Designing a minibinder against single-stranded DNA-binding protein

The target was single-stranded DNA-binding protein, which coats and protects exposed DNA during replication and repair. The site lay across several of its beta strands and the adjoining loops, a surface that mixed exposed tryptophans with polar and charged side chains.

Target sequence: MLNQCTLTGNLGADPEVFYSSEGNPVASFSLAFHSSKKKTGWIKVVCFQKLAEVSAKYLHKGARIAVIGTLDHHKWETDEGVQRSSFQLLANTLEFIKTDGRGFEQGQGEDDIPF

Starting sequence of the helical, 94-residue binder: SAAEARRREFERRSENTIDDLAFMAEEIDDPRERRAVERLVRLAREALRTGDADGVIRLLRRYLREGDILPSIPPWLLDDLIANFRRLRELAAQ

Folding the sequences together gives this model.
């Protein structure tokens, strides 16, 4: 069974971090990607465990990354009882293309990014 | 304090969601949709400053019901913003 999606894009805001019911860290952020030359799409990216920690430490609004992961059909119900659904990308791999150096000590710069 | 920490957490989450909307607005080609999202961003930032979110929550709910108004904006983003404003409103009522 094949379920793999690879996107490059930019973060619209800093990642948000929360913890699962099992206590594992989870980070999420929105990723802007081009579905065509004139059309921008947005997908929620969800990172687990170590990848969540990496995302929270190094990523920021405007960062450009490549993500490899699996598509997940996420469903929820609004406070008004309306059913909603959306696809989200469960990240397996992140590759940093451009960041602002966040997560490094002063004076380390972008050439100290571990990825 | 713990109460201040919770309030600042939801303020930060709201700021992040609003920043997402602002970034999306820059990528929207349709000027009517772009202006509607830019207006939403301004109203949401004002609601965050004043603590009066009732108007922006009603607007967000309308956009969710009428999905053709902001076709470029993911519904989960609008849902997240509503949830955050409701939490801030609850905290302000204490």
């Amino acid at each position: 069974m094949l379920n793999q999606c690879t996107l490059t894009g930019n973060l619209g805001a800093d990642p948000e971090v929360f913890y699962s019911s099992e206590g594992n860290p989870v980070a999420s952020f929105s990723l802007a990607f081009h579905s065509s030359k004139k059309k921008t799409g947005w997908i929620k990216v969800v990172c687990f465990q170590k990848l969540a920690e990496v995302s929270a430490k190094y990523l920021h609004k405007g960062a450009r990354i490549a993500v490899i992961g699996t598509l997940d059909h996420h469903k929820w119900e609004t406070d008004e009882g309306v059913q909603r659904s959306s696809f989200q990308l469960l990240a397996n791999t992140l590759e940093f293309i451009k960041t602002d150096g966040r997560g490094f000590e002063q004076g380390q710069g972008e050439d100290d990014i571990p990825f | 304090s713990a109460a201040e920490a919770r309030r600042r957490e939801f303020e930060r989450r709201s700021e992040n969601t609003i920043d997402d909307l602002a970034f999306m607005a820059e990528e929207i080609d349709d000027p009517r949709e772009r202006r509607a999202v830019e207006r939403l961003v301004r109203l949401a930032r004002e609601a965050l400053r004043t603590g009066d979110a009732d108007g922006v929550i009603r607007l967000l709910r309308r956009y969710l019901r009428e999905g053709d108004i902001l076709p470029s904006i993911p519904p989960w983003l609008l849902d997240d913003l509503i949830a955050n404003f409701r939490r801030l409103r609850e905290l302000a009522a204490q």

The binder's first helix ran past target Gly12, Ala13, Ser30 and Trp42, while its third and fourth helices approached the stretch from target Trp76 to Arg84. Both chains had a Trp76 and an Asp79, which must be kept distinct. Every edit was made in the binder, and each variant was built from and compared with the best design so far. All structures and binding effects were computed, and none was tested by experiment.

The first variant combined Glu27→Trp and Asp79→Met. In the first helix, Glu27 had rested against target Thr40 and hydrogen-bonded to it, while binder Asp79, in the fourth, had only grazed target Trp76, Thr78 and Arg84. The pair was predicted to weaken binding. The variant could not be placed reliably on the target, so its contacts were unknown. Losing the hydrogen bond may have mattered, but either edit could have been responsible.

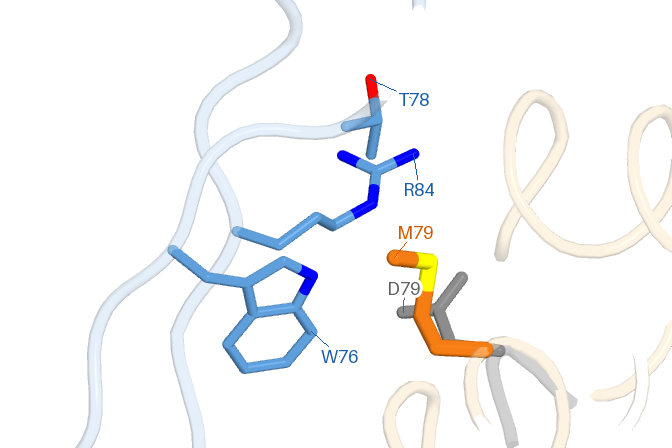
Binder Asp79→Met beside target Trp76, Thr78 and Arg84, with the old side chain gray, the new one orange and target residues blue. The close-ups each come from a single predicted structure, whose polar contacts are dashed; some don't hold up in repeat predictions, and the text doesn't count them.

Leu64→Arg came with Pro74→Ser. Leu64, in the third helix, had brushed target Arg84, and the loop residue Pro74 had sat against target Trp42. Weaker binding was predicted, and no dependable arrangement of the complex emerged. An arginine might have repelled target Arg84, or serine might have loosened a loop that proline held against the tryptophan.

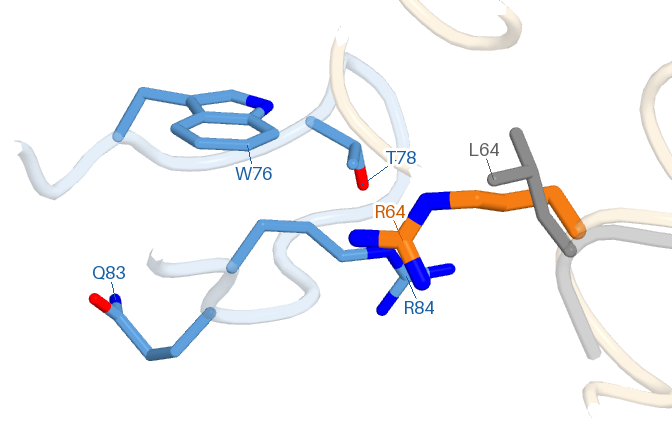
Binder Leu64→Arg, overlaid on the earlier design's pose, with target Trp76, Thr78, Gln83 and Arg84.

Gly55→Ala added a methyl group at a third-helix position that had no lasting contact with the target. Predicted binding was essentially unchanged, and the edit was not kept. Alanine made no regular contact either, and its greater liking for helices brought no evident benefit.

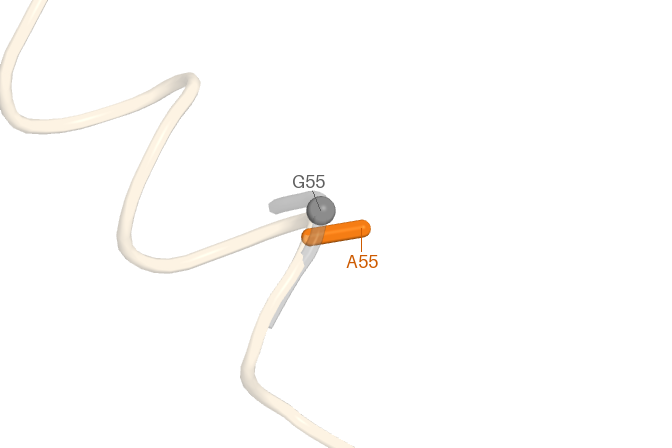
Binder Gly55→Ala, with no target residue near enough to be drawn.

The next variant carried Asp20→Tyr and Arg86→Asn. From the first helix, Asp20 had lain against target Gly12 and hydrogen-bonded to target Ser30 and the backbone of target Ala13. Arg86, in the fourth helix, had only just reached target Asp79. These edits were predicted to weaken binding and left the binder's position uncertain. A bulky tyrosine probably could not reproduce aspartate's close polar fit, although the asparagine may also have contributed.

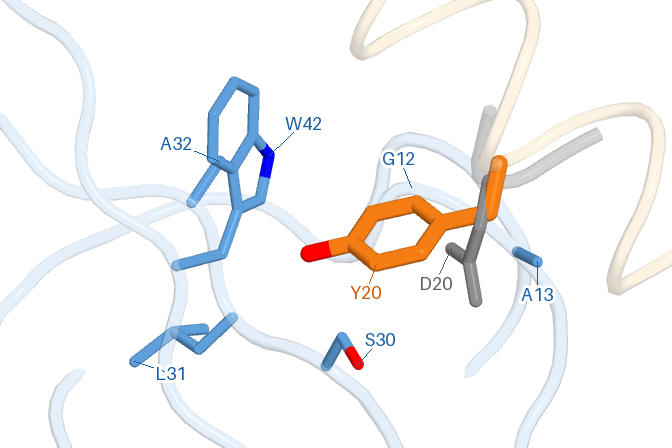
Binder Asp20→Tyr among target Gly12, Ala13, Ser30 and Trp42.

Arg61→Gly removed a third-helix side chain that had formed a salt bridge with target Glu80. Binding was predicted to stay about the same, and arginine was retained. That salt bridge may have been dispensable, as exposed ion pairs often are, but the variant's placement was too uncertain to confirm this.

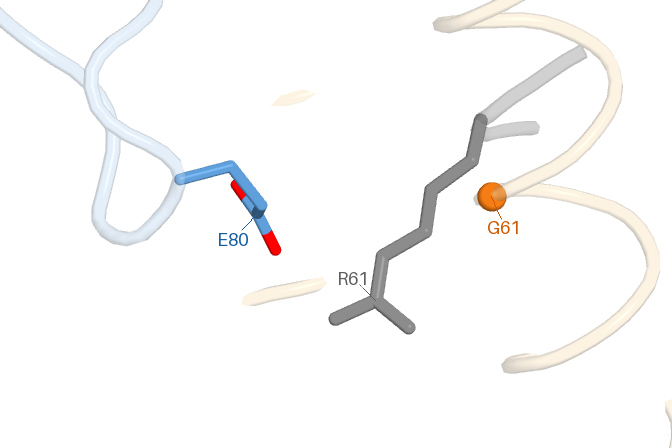
Binder Arg61→Gly near target Glu80.

Asp20→Met, made alone, replaced the carboxylate that had hydrogen-bonded to target Ala13 and Ser30. It was predicted to weaken binding, and the model gave no trustworthy contacts. Here the loss belonged to binder position 20 itself. Read with the tyrosine variant, it suggested that this spot suited a short hydrogen-bond acceptor, since a larger, greasier side chain could cover the target's polar groups without satisfying them.

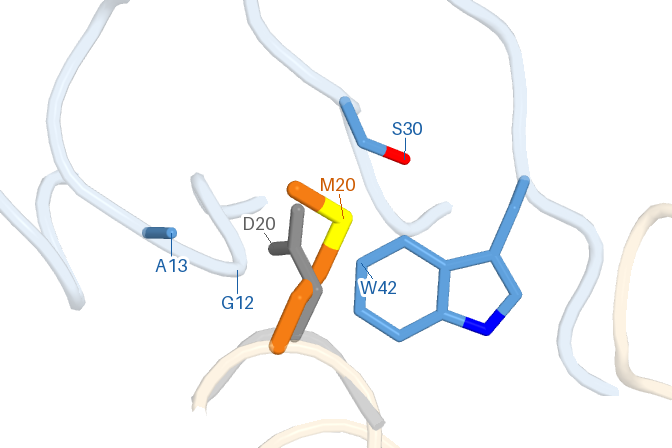
Binder Asp20→Met with target Gly12, Ala13, Ser30 and Trp42.

Trp76→Asp and Asp80→Trp together moved a tryptophan about one turn along the fourth helix. Binder Trp76 had pressed against target Lys44 and Trp76, whereas binder Asp80 had only skimmed that lysine. The swap was predicted to weaken binding. The binder had no well-defined position, but one reading was that a ring at position 80 could not replace the packing lost at 76.

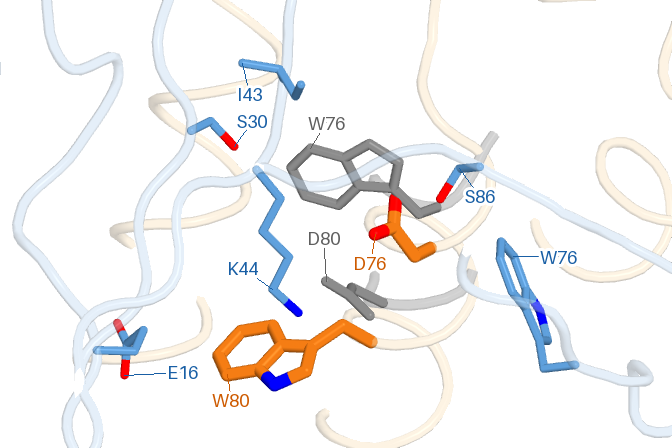
Binder Trp76→Asp and Asp80→Trp near target Glu16, Ser30, Lys44 and Trp76.

Met24→Leu altered a first-helix residue that had leaned on target Trp42. The prediction showed little change in binding, so methionine stayed. Leucine met the same tryptophan, while binder Asp20 gained contact with target Trp42 and binder Phe23 with target Ala32. Either medium-sized hydrophobic side chain apparently served.

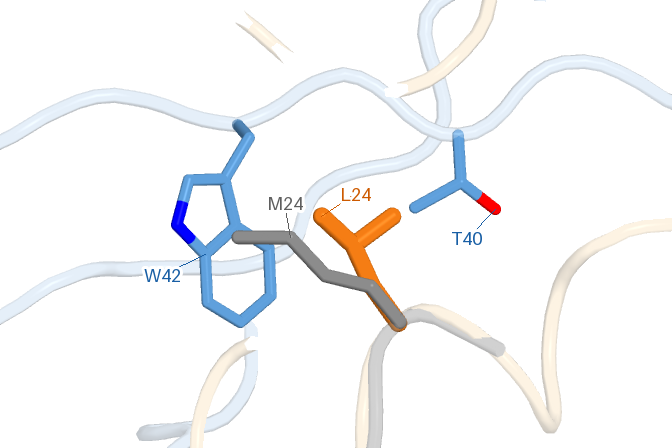
Binder Met24→Leu beside target Thr40 and Trp42.

Trp76→Ser put a small polar side chain in place of the binder ring that had contacted target Lys44 and Trp76. This single edit was predicted to weaken binding, with no reliable bound structure. It isolated the value of the tryptophan, whose broad face probably covered the lysine's hydrocarbon stem and the opposing ring in a way that serine could not.

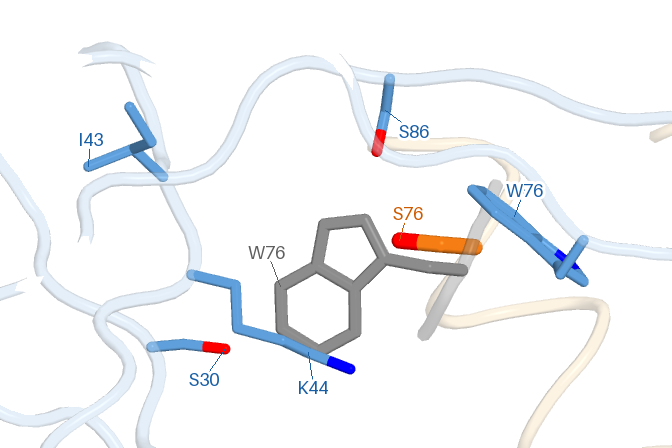
Binder Trp76→Ser with target Ser30, Lys44, Trp76 and Ser86.

Phe23→Tyr was paired with Arg65→Trp. Phe23, in the first helix, had nestled against target Asn10, Leu11, Gly12 and Trp42, while Arg65, in the third, had no consistent partner. Binding was predicted to weaken, and the geometry of the complex remained unresolved. Tyrosine's hydroxyl may have been hard to accommodate in a snug space, but its effect could not be separated from that of the new tryptophan.

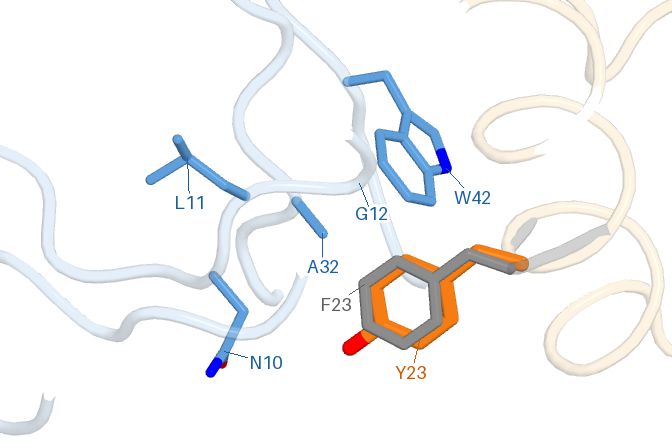
Binder Phe23→Tyr among target Asn10, Leu11, Gly12, Ala32 and Trp42.

Pro75→Leu changed a residue at the start of the fourth helix that had made no persistent target contact. The edit was predicted to strengthen binding, and this variant replaced the starting sequence as the best design so far. Leucine reached target Arg84, and binder Glu27 gained contact with target Trp42. Packing against the arginine's long side chain may have helped, as may freeing the backbone from proline's constraint.

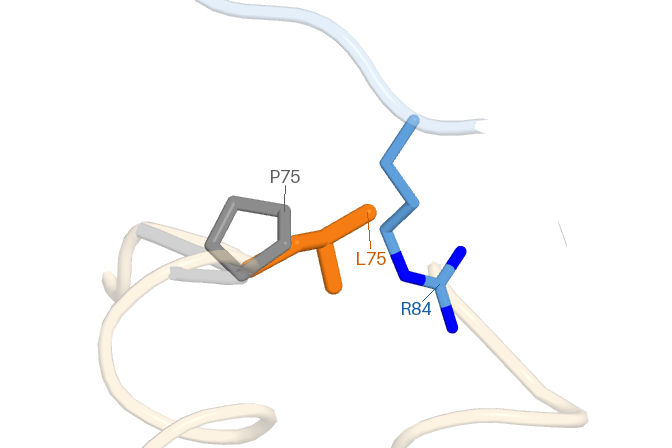
Binder Pro75→Leu next to target Arg84.

With Leu75 in place, Asp19→Val and Trp76→Leu were tried together. Asp19, in the first helix, had formed a salt bridge with target Lys61, and binder Trp76 had lain against target Ser30, Lys44 and Trp76. The combination was predicted to weaken binding. Valine touched target Ala13 instead of the lysine, and the new leucine kept target Lys44 and Trp76 but lost Ser30. Binder Glu27 also lost its hydrogen bond to target Thr40 and its contact with target Trp42. The missing charge, the smaller hydrophobic surface or both could have explained the result.

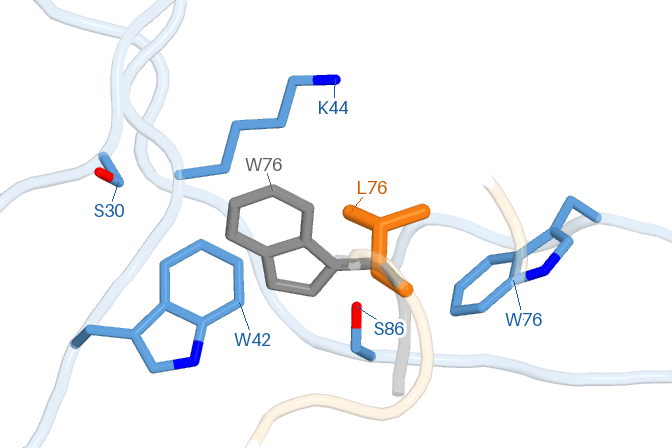
Binder Trp76→Leu with target Ser30, Trp42, Lys44 and Trp76.

Another variant joined Leu64→Ser to Asp79→Leu. Leu64 had still only brushed target Arg84, but in the best design so far binder Asp79 had a salt bridge to that arginine and a hydrogen bond to target Trp76. These edits were predicted to weaken binding sharply, and no credible placement was found. Leucine could supply neither polar interaction, and serine may have removed hydrophobic support from the third helix.

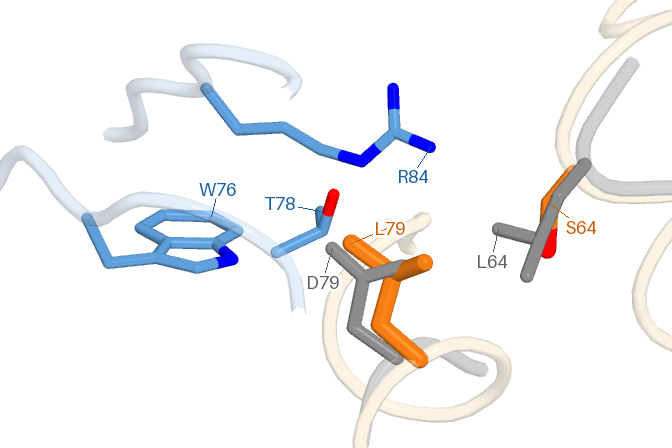
Binder Asp79→Leu and Leu64→Ser, overlaid on the earlier design's pose, with target Trp76, Thr78 and Arg84.

Glu27→His was combined with Leu75→Asp. Glu27 had hydrogen-bonded to target Thr40 and touched target Trp42, and Leu75 had rested on target Arg84. Predicted binding held roughly level, and neither edit was adopted. Histidine kept only the packing against Thr40, aspartate scarcely reached Arg84, and binder Arg86 gained contact with target Asp79. The edits may have offset each other, or the earlier gain at position 75 may have owed more to removing proline than to adding leucine.

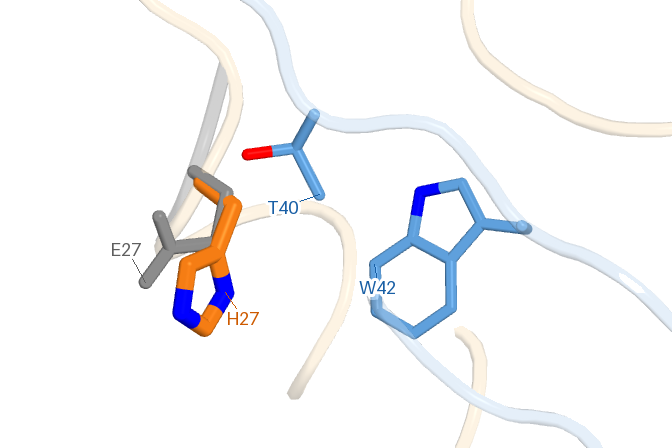
Binder Glu27→His beside target Thr40 and Trp42.

Arg86→Met took the charge from a binder residue that by then formed a salt bridge with target Glu80. The change was predicted to weaken binding. Methionine found no stable partner, which suggested that a long side chain alone was insufficient and that this acidic target loop favored a positive charge.

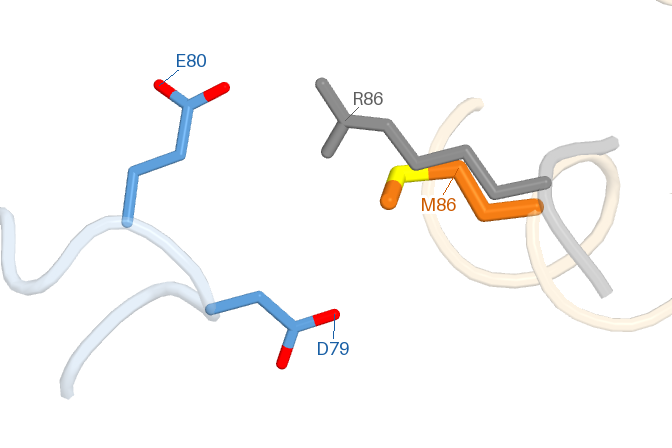
Binder Arg86→Met near target Asp79 and Glu80.

Leu64→Met and Pro71→Glu followed. Leu64 had been in marginal contact with target Arg84, and the loop residue Pro71 had no sustained contact. Together they were predicted to strengthen binding, and both joined Leu75 in the best design so far. Methionine still only grazed Arg84 and glutamate did not engage the target, although binder Arg86 came to lie against target Asp79. The contacts did not clearly explain the gain, and neither edit could be credited alone.

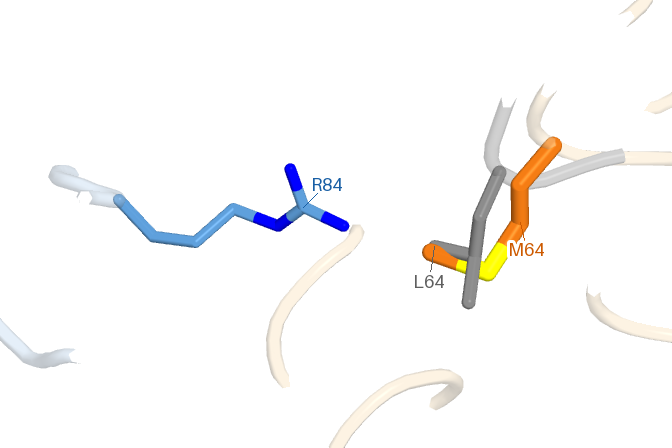
Binder Leu64→Met next to target Arg84.

Ala83→Gln and Arg86→Lys both altered the fourth helix. Ala83 had lightly touched target Asp79, while Arg86 had formed salt bridges with target Asp79 and Glu80. Binding was predicted to strengthen, and both edits were kept. Glutamine remained at the fringe of target Asp79, and lysine bridged to that residue only. Binder Arg61 shifted its salt bridge from target Glu80 to target Asp79 while resting against Glu80, binder Met64 met target Thr78, and binder Asp79 lost its salt bridge to target Arg84. The benefit may have come from this rearrangement around the acidic loop, though each edit's share was unknown.

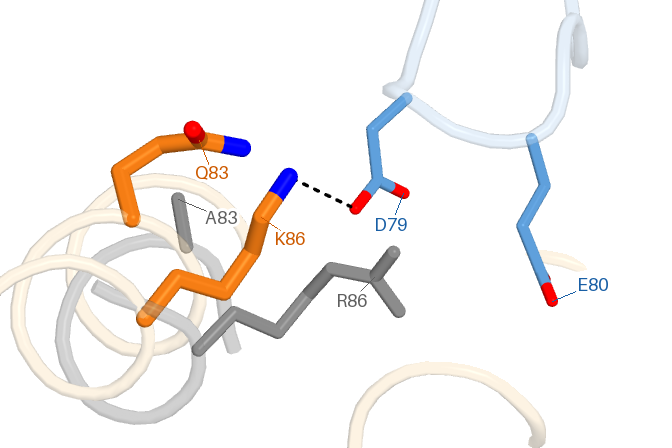
Binder Arg86→Lys and Ala83→Gln with target Asp79 and Glu80.

That variant was the best overall. It carried Leu64→Met, Pro71→Glu, Pro75→Leu, Ala83→Gln and Arg86→Lys, which together were predicted to strengthen binding greatly over the start, and its interface was modeled with confidence.

Final sequence: SAAEARRREFERRSENTIDDLAFMAEEIDDPRERRAVERLVRLAREALRTGDADGVIRLLRRYMREGDILESIPLWLLDDLIQNFKRLRELAAQ

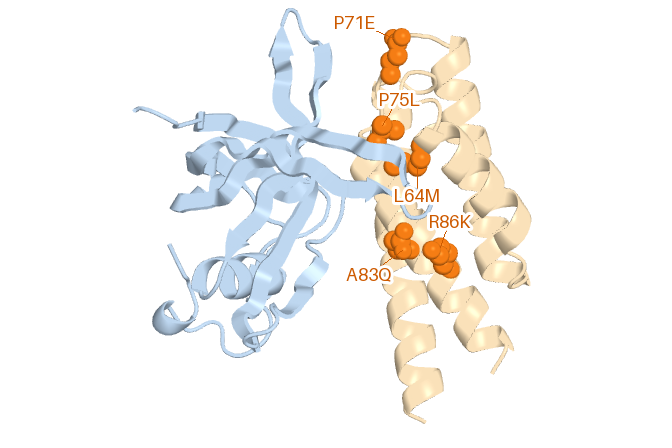
The whole final complex, with the target pale blue, the binder pale orange and the side chains that differ from the start as orange spheres.

The predictions favored a binder that covered both target tryptophans. Binder Phe23, Met24 and Pro74 gathered around target Trp42, with leucine tolerated at 24, while a large aromatic side chain at binder position 76 spanned target Ser30, Lys44 and Trp76. Next to it, binder position 75 did better with leucine than with proline. Among the polar residues, single edits supported a short acceptor at binder position 20, facing target Ser30, and a positive charge at 86, facing the acidic loop. The final model also paired binder Asp19 with target Lys61, binder Glu27 with target Thr40 and binder Asp79 with target Trp76, though none of these was edited alone, and the unedited binder Arg13 and Asn16 engaged target Glu16.

The predictions argued most directly against shrinking binder Trp76, putting a larger hydrophobic residue at 20 or removing the charge at 86. On the less certain evidence of paired edits, they also disfavored hydrophobic replacements for binder Asp19 and Asp79, and polar or charged residues at binder position 64, where the best design had methionine.